# Supplementary Note: Mutational Trials of a Minibinder Against an MPN Domain-Containing Protein from Pucciniales

## Target and site

The target is an MPN domain-containing protein from Pucciniales, the rust fungi; the sequence shown may be one domain of a longer protein. MPN domains occur in subunits of large assemblies such as the proteasome lid, and some of them are deubiquitinating enzymes.

Target sequence: MFAYSLLPKSAIKAILHASKYPHSTVIGLLLGSIENESVSISDAIPLVHHWSDLSPMLEAGLAIADGHARSSNLMIVGTYVARARLDDRALDWVSQQLNSLLEFKHPIALVIDNTKLRKAENPFIPFLMTDSQGSWSNATPNQFNYTPSKTLTSCQPTDLADFDDHLEDIGLDWLVNPSVTVVSS

The binder is a 66-residue minibinder.

Starting binder sequence: HRRRSLRERLRALLRSALPLLRAQGDEEGVEEVLRMYREVESASPDDLARVYARTIRSVRRILRRQ

Backbone model:
């Protein structure tokens, strides 16, 4: 069975993305490495901040993100989503469709509980595919590890850019987001 | 604040792909992206929908063959 660990940089980017657009559905990609059925999720690429169907433009964005991940010796290992409605914690169909397009066949989908974004709580609700037909169910506790911690960042949600932002301002680096830093020693 | 046109959004898409292909040493991919950039620039408004579909397909193909 695959097990997934969410590392600070990926968690921070996802949280900042949801915080930047708290009244919109946001979706992004999770990047990581796989070793002996252990998935280490070390980065994220924010994609969209408005509700839409899977579009040809978004599929092209996915292709670019995949190329970027590969050049960084990483793989796209899943998605995250924060729904516009605070009481909606279900996995959306766009996230399911994006995950179905991935080369990695054991993707994880994280649903972000917006009510926990300002708390020292784990805001991530993990979903895994139950079969090859694309059905999803909550991950068991042993399959997902994230410690909501004292990880500090000096950047604000407005410092993060997603693919939608880049389409409106070509100078924004949505693939790297170099202004998003994890404070460490 | 004004939303960008389809042409401008296609330029932005290609701008994200180009440095990646250069860094990977994919000279053939770079040449194809530059050709698509010129096609997007020269397309009439009536042709943009067709150019859009073609550009999207080509970007996906180029990046997948890596």
């Amino acid at each position: 069975m695959f097990a997934y660990s969410l590392l600070p940089k990926s968690a921070i980017k996802a949280i900042l993305h949801a915080s930047k657009y708290p009244h919109s559905t946001v979706i992004g990609l999770l990047l990581g490495s796989i070793e002996n059925e252990s998935v280490s999720i070390s980065d994220a690429i924010p994609l969209v901040h408005h509700w839409s169907d899977l579009s040809p433009m978004l599929e092209a964005g996915l292709a670019i993100a995949d190329g970027h991940a590969r050049s960084s010796n990483l793989m796209i290992v899943g998605t995250y989503v924060a729904r516009a409605r605070l009481d909606d914690r279900a996995l959306d169909w766009v996230s399911q469709q994006l995950n179905s397009l991935l080369e990695f066949k054991h993707p994880i989908a994280l649903v972000i509980d917006n009510t926990k974004l300002r708390k020292a709580e784990n805001p991530f609700i993990p979903f895994l595919m139950t079969d090859s037909q694309g059905s999803w169910s909550n991950a068991t506790p042993n399959q997902f590890n994230y410690t909501p911690s004292k990880t500090l960042t000096s950047c604000q949600p407005t410092d993060l850019a997603d693919f939608d932002d880049h389409l409106e301002d070509i100078g924004l680096d949505w693939l790297v987001n170099p202004s998003v830093t994890v404070v460490s020693s | 604040h004004r939303r960008r046109s389809l042409r401008e959004r296609l330029r932005a898409l290609l701008r994200s792909a180009l440095p990646l292909l250069r860094a990977q040493g994919d000279e053939e991919g770079v040449e194809e992206v530059l050709r698509m950039y010129r096609e997007v620039e020269s397309a009439s408004p009536d042709d943009l929908a067709r150019v859009y579909a073609r550009t999207i397909r080509s970007v996906r193909r180029i990046l997948r063959r890596q």

Every structure and every binding outcome in this note is computed from predicted structures; none has been measured.

The site on the target combines two helical stretches with a loop. One stretch runs from Pro56 to Ser71 and offers Met57, Ala60, Ala63 and Ile64, with Glu59 and Arg70 as charged neighbors. The other covers Phe163 to Glu168 and leads into a loop containing Ile170 and Trp174. The surface is therefore largely nonpolar, with charged and polar groups around it.

The starting binder meets this site with helix 1, helix 3 and a loop residue, Arg4. On helix 1, binder Leu13 sits among the target's Met57, Ala60, Ile64 and Phe163, while binder Arg9 forms a salt bridge with the target's Glu168. On helix 3, binder Ile56, Val59 and Leu63 face the first target helix, and binder Arg60 pairs with the target's Glu59. Each trial below changes the best design so far.

## Trial 1: L13I + S16L + R60L + L63W

This trial joins four mutations. Binder Leu13 fills the nonpolar patch described above. Binder Ser16 touches the target's Ile64 and hydrogen-bonds to His166 and Trp174. Binder Arg60 lies over Glu59 and Ala63 and holds the salt bridge to Glu59, and binder Leu63 rests against Ala63 and Ile64.

Given L13I + S16L + R60L + L63W, the variant is expected to fall far short of the best design so far in binding the target, so the starting design stands. The model gives no dependable placement for the variant, and its new contacts cannot be read. Leu16 and Trp63 are both bulkier than the residues they replace, which may crowd the interface, but the trial cannot assign the loss to any one mutation.

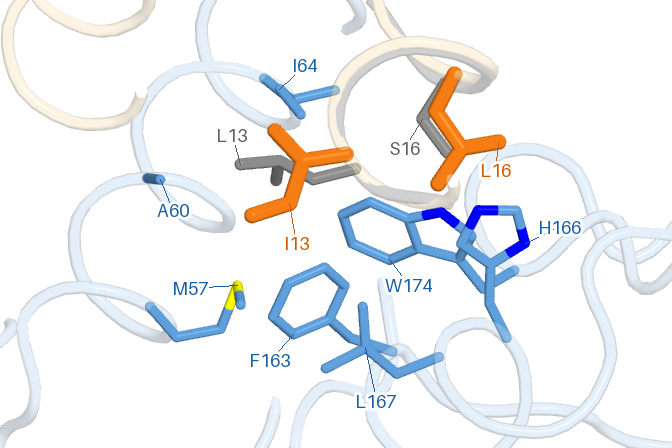
Close-up of L13I and S16L from trial 1, laid onto the earlier design's pose, with old side chains gray, new ones orange and the target's residues blue, including Met57, Ile64, Phe163, His166 and Trp174. Only one of the repeated predictions is pictured each time, with dashes for its possible hydrogen bonds; a bond that most other predictions lack is treated as absent in the text.

## Trial 2: I56V

Binder Ile56, on helix 3, contacts the target's Pro56, Met57 and Ala60. The mutation shortens this side chain by one carbon and keeps it nonpolar.

Per the model, I56V probably leaves recognition of the target about as it was, and the starting design is kept. Val56 retains only the contact with the target's Pro56. Binder Arg60 picks up Ala60, while binder Tyr52 loses Pro56. The likely reading is that a small trim between two similar nonpolar side chains costs little here.

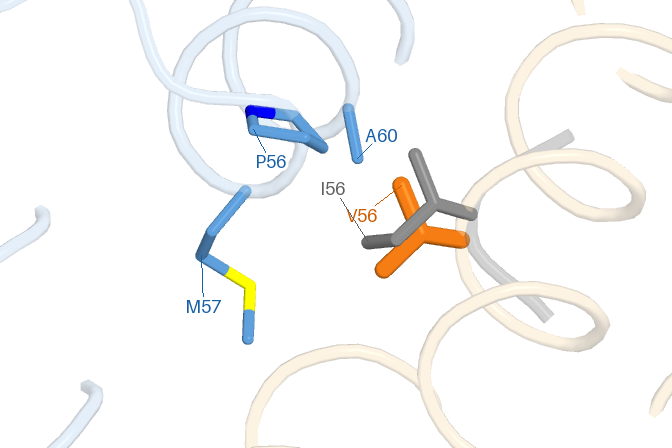
Close-up of I56V in trial 2, with the target's Pro56, Met57 and Ala60.

## Trial 3: L63V

Binder Leu63, near the end of helix 3, lies against the target's Ala63 and Ile64. The mutation replaces it with a smaller, branched nonpolar residue.

From what the model says, L63V likely enhances binding, and by a large margin. It is carried forward as the new best design. Val63 keeps both nonpolar contacts, and its backbone now hydrogen-bonds to the target's Arg70. Binder Arg60 gains Ala60, whereas binder Leu20 loses His68 and binder Gln24 loses its hydrogen bond to the backbone of Gly67. The smaller side chain may allow a better fit, though these mixed contact changes do not fully explain so large a gain.

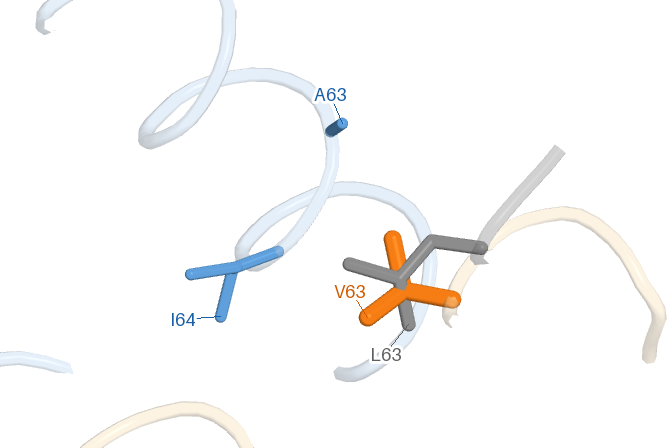
Close-up of L63V in trial 3, with the target's Ala63 and Ile64.

## Trial 4: I56V, with Val63 in place

The mutation from trial 2 is now made in the design carrying Val63. Binder Ile56 again touches the target's Pro56, Met57 and Ala60.

The flag on I56V is a possible no-op for affinity: the prediction is about level, and the design with Ile56 is retained. Val56 holds on to Pro56 and Met57 but not Ala60. Elsewhere, binder Gln24 gains a hydrogen bond to the target's Ser71, and binder Arg64 reaches Ala63. As before, the likely explanation is that the two side chains are close enough in size and character to substitute for each other.

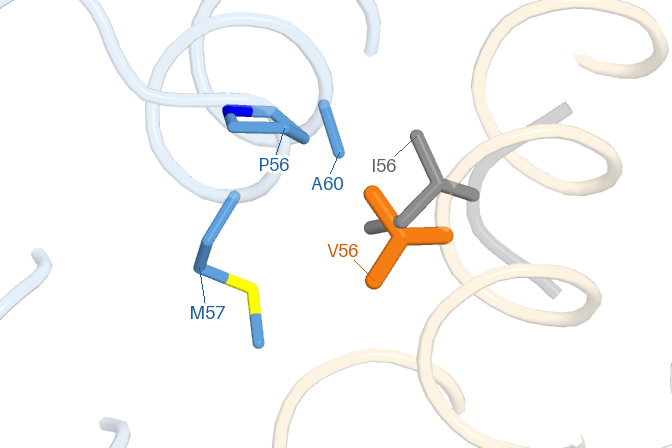
Close-up of I56V in trial 4, with the target's Pro56, Met57 and Ala60.

## Trial 5: R9A

Binder Arg9, on helix 1, lies along the target's Leu167 and forms a salt bridge with Glu168. Alanine removes both the length and the charge.

Given R9A, the variant is expected to fall far short of the best design so far in binding the target, and Arg9 stays. Ala9 makes only slight contact with the target's Met57 and Leu167. Binder Arg4 gains Leu167 but loses its backbone hydrogen bond to Glu168, binder Ser16 loses Trp174, and binder Ala17 loses Ile64. Losing the positive charge opposite Glu168 is the likeliest cause.

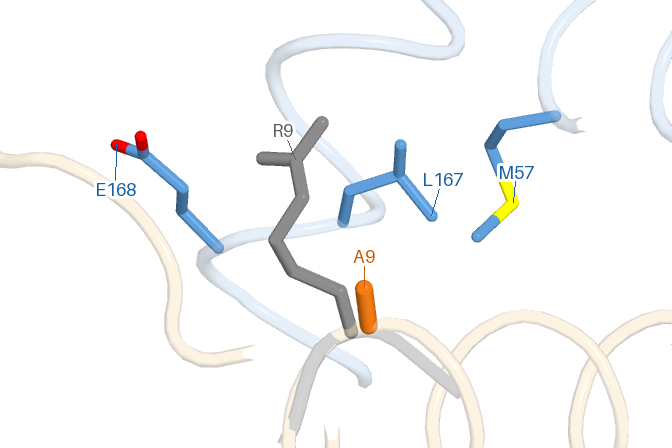
Close-up of R9A in trial 5, with the target's Met57, Leu167 and Glu168.

## Trial 6: S16A

In the best design so far, binder Ser16 on helix 1 lies against the target's Trp174. Alanine is of similar size but lacks the hydroxyl group.

Per the model, S16A probably impairs recognition of the target, and strongly; Ser16 is kept. Ala16 still meets Trp174 and adds His166, while the neighboring binder Ala12 loses His166 and Ile170. The contacts at position 16 itself do not explain a loss of this size.

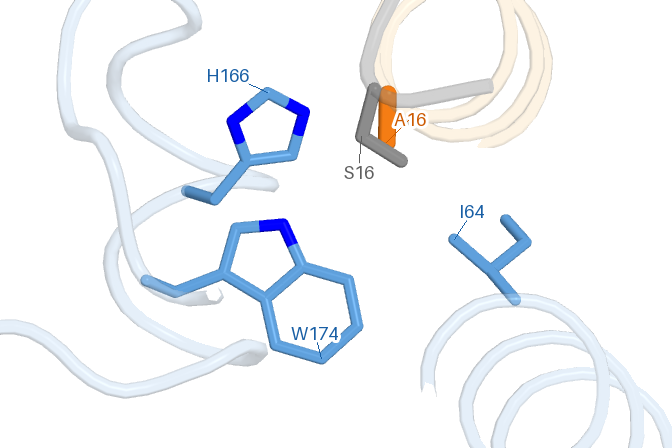
Close-up of S16A in trial 6, with the target's Ile64, His166 and Trp174.

## Trial 7: Y52Q

Binder Tyr52, on helix 3, rests on the target's Pro56 and Met57, and its side chain hydrogen-bonds to the backbone of Met57. Glutamine is polar but has no aromatic ring.

From what the model says, Y52Q likely has almost no effect on binding, and the design with Tyr52 remains the reference. Gln52 keeps no more than a light touch on Met57. Since most of the contact disappears without a predicted penalty, Tyr52 probably contributes little.

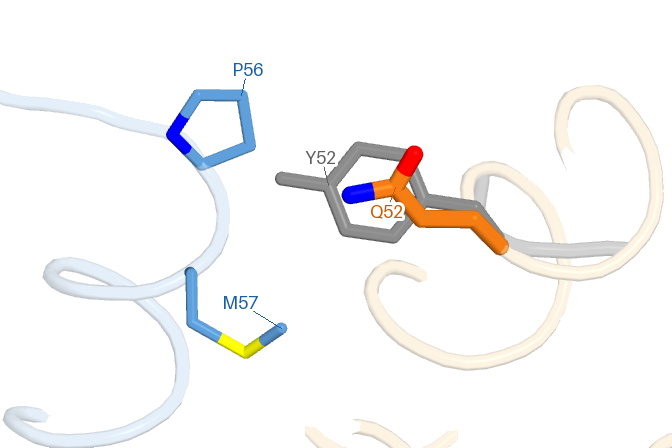
Close-up of Y52Q in trial 7, with the target's Pro56 and Met57.

## Trial 8: V59F

Binder Val59, on helix 3, sits against the target's Ile64. Phenylalanine is also nonpolar but much larger.

The flag on V59F is a possible affinity loss, predicted to be large, and Val59 is retained. The model does not settle the variant in a reliable position, so no new contacts can be described. The likely problem is size, with too little room for an aromatic ring.

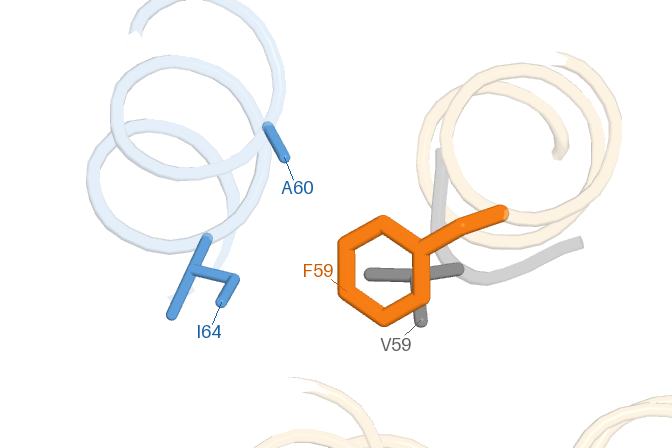
Close-up of V59F in trial 8, with the target's Ala60 and Ile64.

## Trial 9: L20F

Binder Leu20, on helix 1, contacts the target's Gly67. The mutation exchanges it for a larger aromatic residue.

Given L20F, the variant is expected to fall far short of the best design so far in binding the target, and Leu20 stays. Its placement is again too uncertain to read contacts from. The added bulk of the ring probably fits poorly beside this part of the target helix.

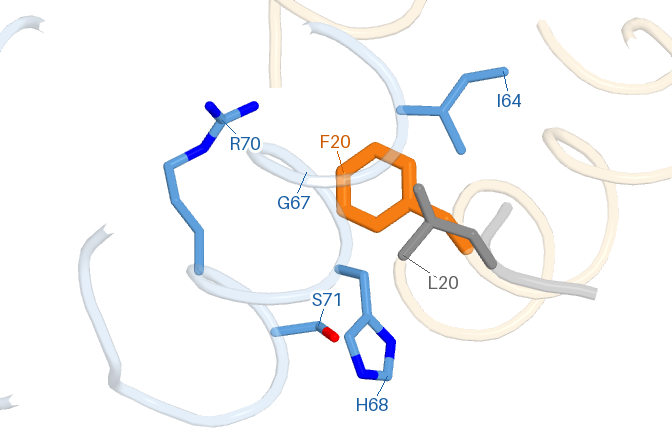
Close-up of L20F in trial 9, with the target's Ile64, Gly67, His68, Arg70 and Ser71.

## Trial 10: S16A + L20V + Q24L + R60I

Four mutations are made together. Binder Ser16 touches the target's Trp174, and binder Leu20 touches Gly67. Binder Gln24 only grazes Gly67 and Ser71. Binder Arg60 covers Glu59, Ala60 and Ala63 and forms a salt bridge with Glu59.

Per the model, S16A + L20V + Q24L + R60I probably enhances recognition of the target, a plain gain, and all four are carried forward in the new best design. Ala16 meets Ile64, His166 and Trp174; Val20 meets Gly67 and His68; Leu24 rests on Gly67, Arg70 and Ser71. Ile60 keeps Arg60's three neighbors without the salt bridge. Elsewhere, binder Arg9 loses Leu167, Tyr52 its hydrogen bond, and Ile56 Ala60. Broader nonpolar contact may underlie the gain, but the mutations are not separated, and S16A alone was predicted to be harmful in trial 6.

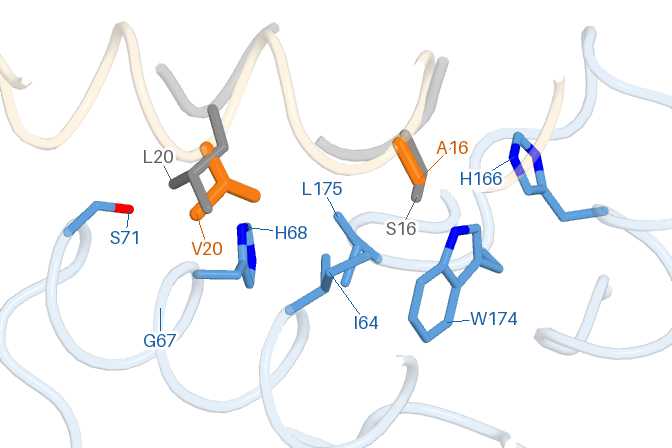
Close-up of S16A and L20V in trial 10, with the target's Ile64, Gly67, His68, Ser71, His166, Trp174 and Leu175.

## Trial 11: T55V

Binder Thr55, on helix 3, has no steady contact with the target. Valine has a similar shape but no hydroxyl group.

From what the model says, T55V likely has next to no effect on binding, and Thr55 is kept. Val55 has no steady contact either, which probably accounts for the result.

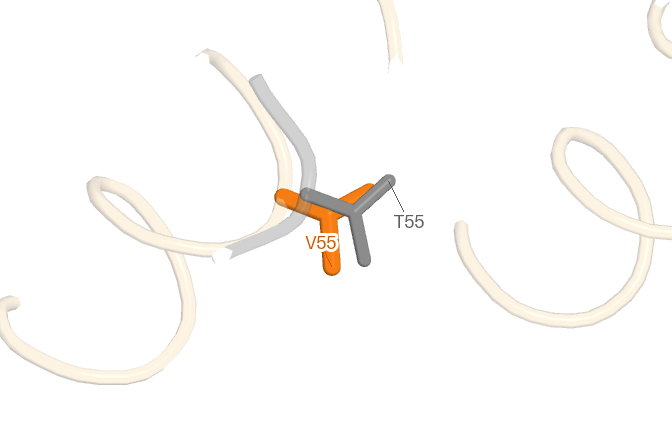
Close-up of T55V in trial 11, where no target residue is close enough to be drawn.

## Trial 12: R9I + R15N + V20F + V63I

Binder Arg9 holds the salt bridge to the target's Glu168, and binder Arg15 lies against Ile170. Binder Val20 touches Gly67 and His68. Binder Val63 touches Ile64, with its backbone hydrogen-bonded to Arg70.

The flag on R9I + R15N + V20F + V63I is a possible affinity loss, again predicted to be large, so none is adopted. The variant has no trustworthy modelled position. Removing the charge at position 9 may contribute, as R9A alone was also unfavorable, but the four effects cannot be separated.

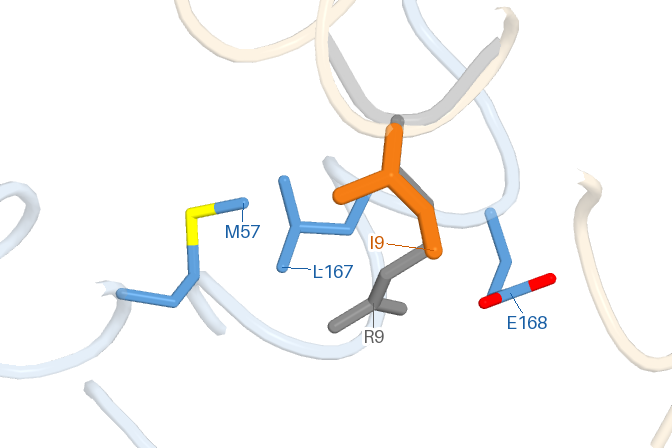
Close-up of R9I from trial 12, laid onto the earlier design's pose, with the target's Met57, Leu167 and Glu168.

## Trial 13: R4V + R11Y + V20W + L24H

Binder Arg4 lies against the target's Glu168 and hydrogen-bonds to it through its own backbone, while its side chain bonds to the backbone of Glu168. Binder Arg11 comes just within reach of Ile170. Binder Val20 contacts Gly67 and His68, and binder Leu24 contacts Gly67, Arg70 and Ser71.

Given R4V + R11Y + V20W + L24H, the variant is expected to fall far short of the best design so far in binding the target, which is left unchanged. No interface can be read with confidence. Trp20 is much larger than Val20 and may be one source of trouble, though the blame cannot be divided.

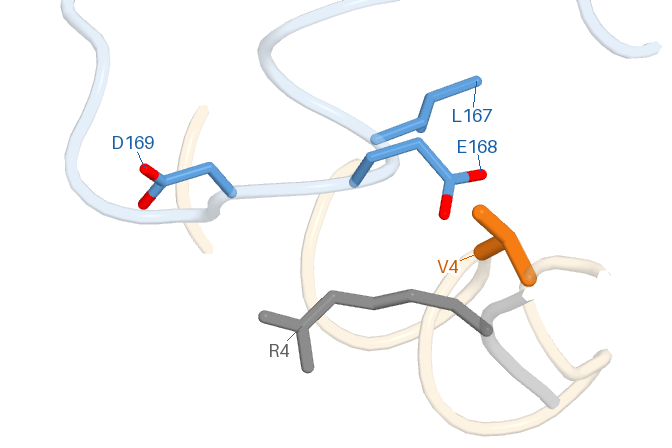
Close-up of R4V from trial 13, laid onto the earlier design's pose, with the target's Leu167, Glu168 and Asp169.

## Trial 14: A12L + V20N + A23L + I60M

Binder Ala12 touches the target's His166, Leu167 and Ile170, and its backbone hydrogen-bonds to His166. Binder Val20 lies on Gly67 and His68, binder Ala23 has a faint contact with Ser71, and binder Ile60 covers Glu59, Ala60 and Ala63.

Per the model, A12L + V20N + A23L + I60M probably impairs recognition of the target severely, and the previous design is kept. The predicted placement is unreliable. Extra bulk at the small Ala12 and Ala23 positions may interfere, but the trial does not test either alone.

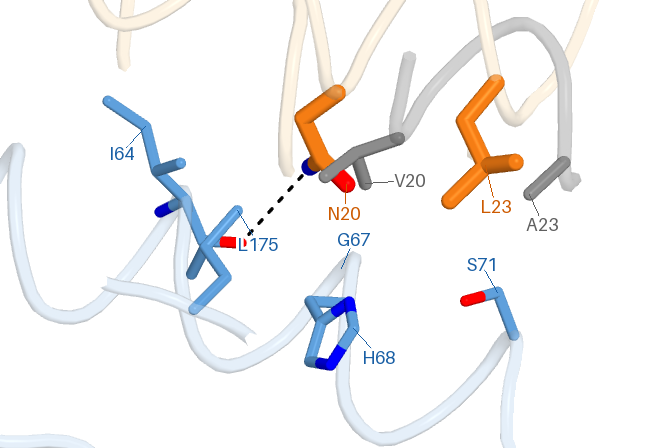
Close-up of V20N and A23L in trial 14, with the target's Ile64, Gly67, His68, Ser71 and Leu175.

## Trial 15: R11L + A12I + L24Q + V63D

Binder Arg11 has a marginal contact with the target's Ile170, and binder Ala12 has the contacts given in trial 14. Binder Leu24 covers Gly67, Arg70 and Ser71. Binder Val63 meets Ile64, and its backbone hydrogen-bonds to Arg70.

From what the model says, R11L + A12I + L24Q + V63D likely diminishes binding by a wide margin, and all four are set aside. The variant's contacts cannot be assigned. A charged Asp63 beside the nonpolar Ile64 is a plausible contributor, not an isolated cause.

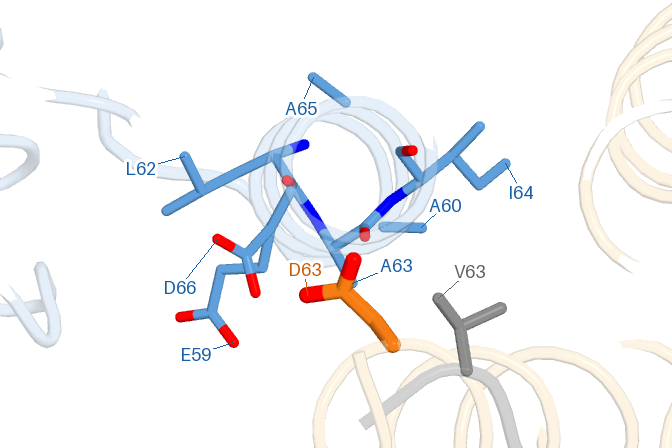
Close-up of V63D from trial 15, laid onto the earlier design's pose, with the target's Glu59, Ala60, Leu62, Ala63, Ile64, Ala65 and Asp66.

## Trial 16: A23S

Binder Ala23, on helix 1, makes a faint contact with the target's Ser71. Serine adds a hydroxyl group at little cost in size.

The flag on A23S is a possible no-op for affinity, with the prediction about even, and Ala23 is retained. Ser23 makes the same faint contact with Ser71. One small residue probably replaces another here without disturbing the interface.

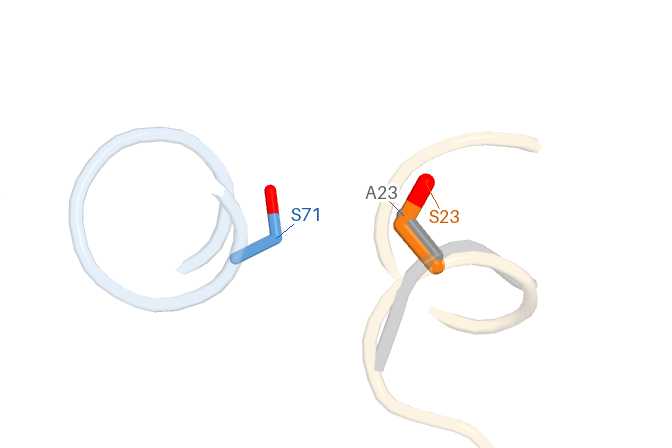
Close-up of A23S in trial 16, with the target's Ser71.

## Final design

The best design overall is the one reached in trial 10. It carries S16A + L20V + Q24L + R60I + L63V relative to the start, and it is predicted to bind far better than the starting design.

Final binder sequence: HRRRSLRERLRALLRAALPVLRALGDEEGVEEVLRMYREVESASPDDLARVYARTIRSVIRIVRRQ

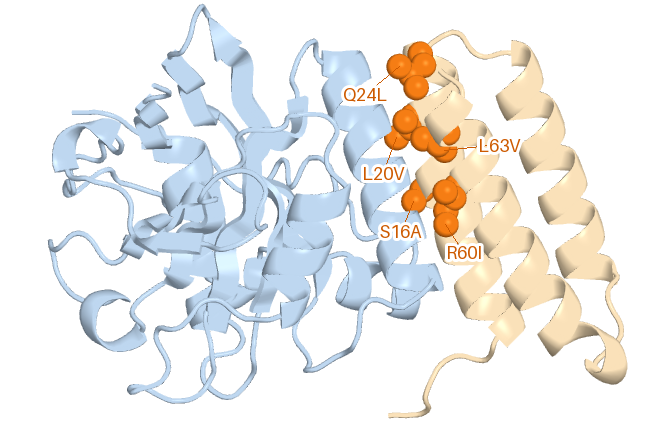
The whole final complex, with the target pale blue, the binder pale orange, and the side chains that differ from the start shown as orange spheres.

## What this target wants from a binder

The predictions favor a binder that lays compact nonpolar side chains along the target's first helix and keeps positive charge near Glu168. Arg9 has the clearest support for the charged role, since alanine alone is predicted to be costly and isoleucine appears in a failed combination. Arg4 also engages Glu168 in the final model, but its replacement was tested only alongside other mutations.

Against Ile64, valine is favored at positions 59 and 63. Phenylalanine at 59 is predicted to be harmful, and L63V brings the largest gain from a single mutation; larger or acidic residues at 63 appear only in losing combinations. Position 56 accepts isoleucine or valine. Leu13 sits centrally in the nonpolar patch, yet its own contribution remains untested in isolation.

Near Gly67 and His68, position 20 appears to need a modest nonpolar residue. Phenylalanine alone is unfavorable there, and the aromatic or polar replacements tried later all fall in losing groups. Leu24 and Ile60 belong to the winning combination, suggesting that nonpolar contact can serve at both positions, even where Arg60 gives up its salt bridge to Glu59. Neither is proven separately. Ala16 needs particular caution: it is predicted to hurt alone but belongs to the improved set, so its value may depend on its neighbors.

Positions 52, 55 and 23 tolerate the single substitutions tried and offer little predicted leverage. Overall, the predictions advise against aromatic bulk at positions 20 and 59 and against removing Arg9, and they favor testing combined mutations separately before crediting any one of them.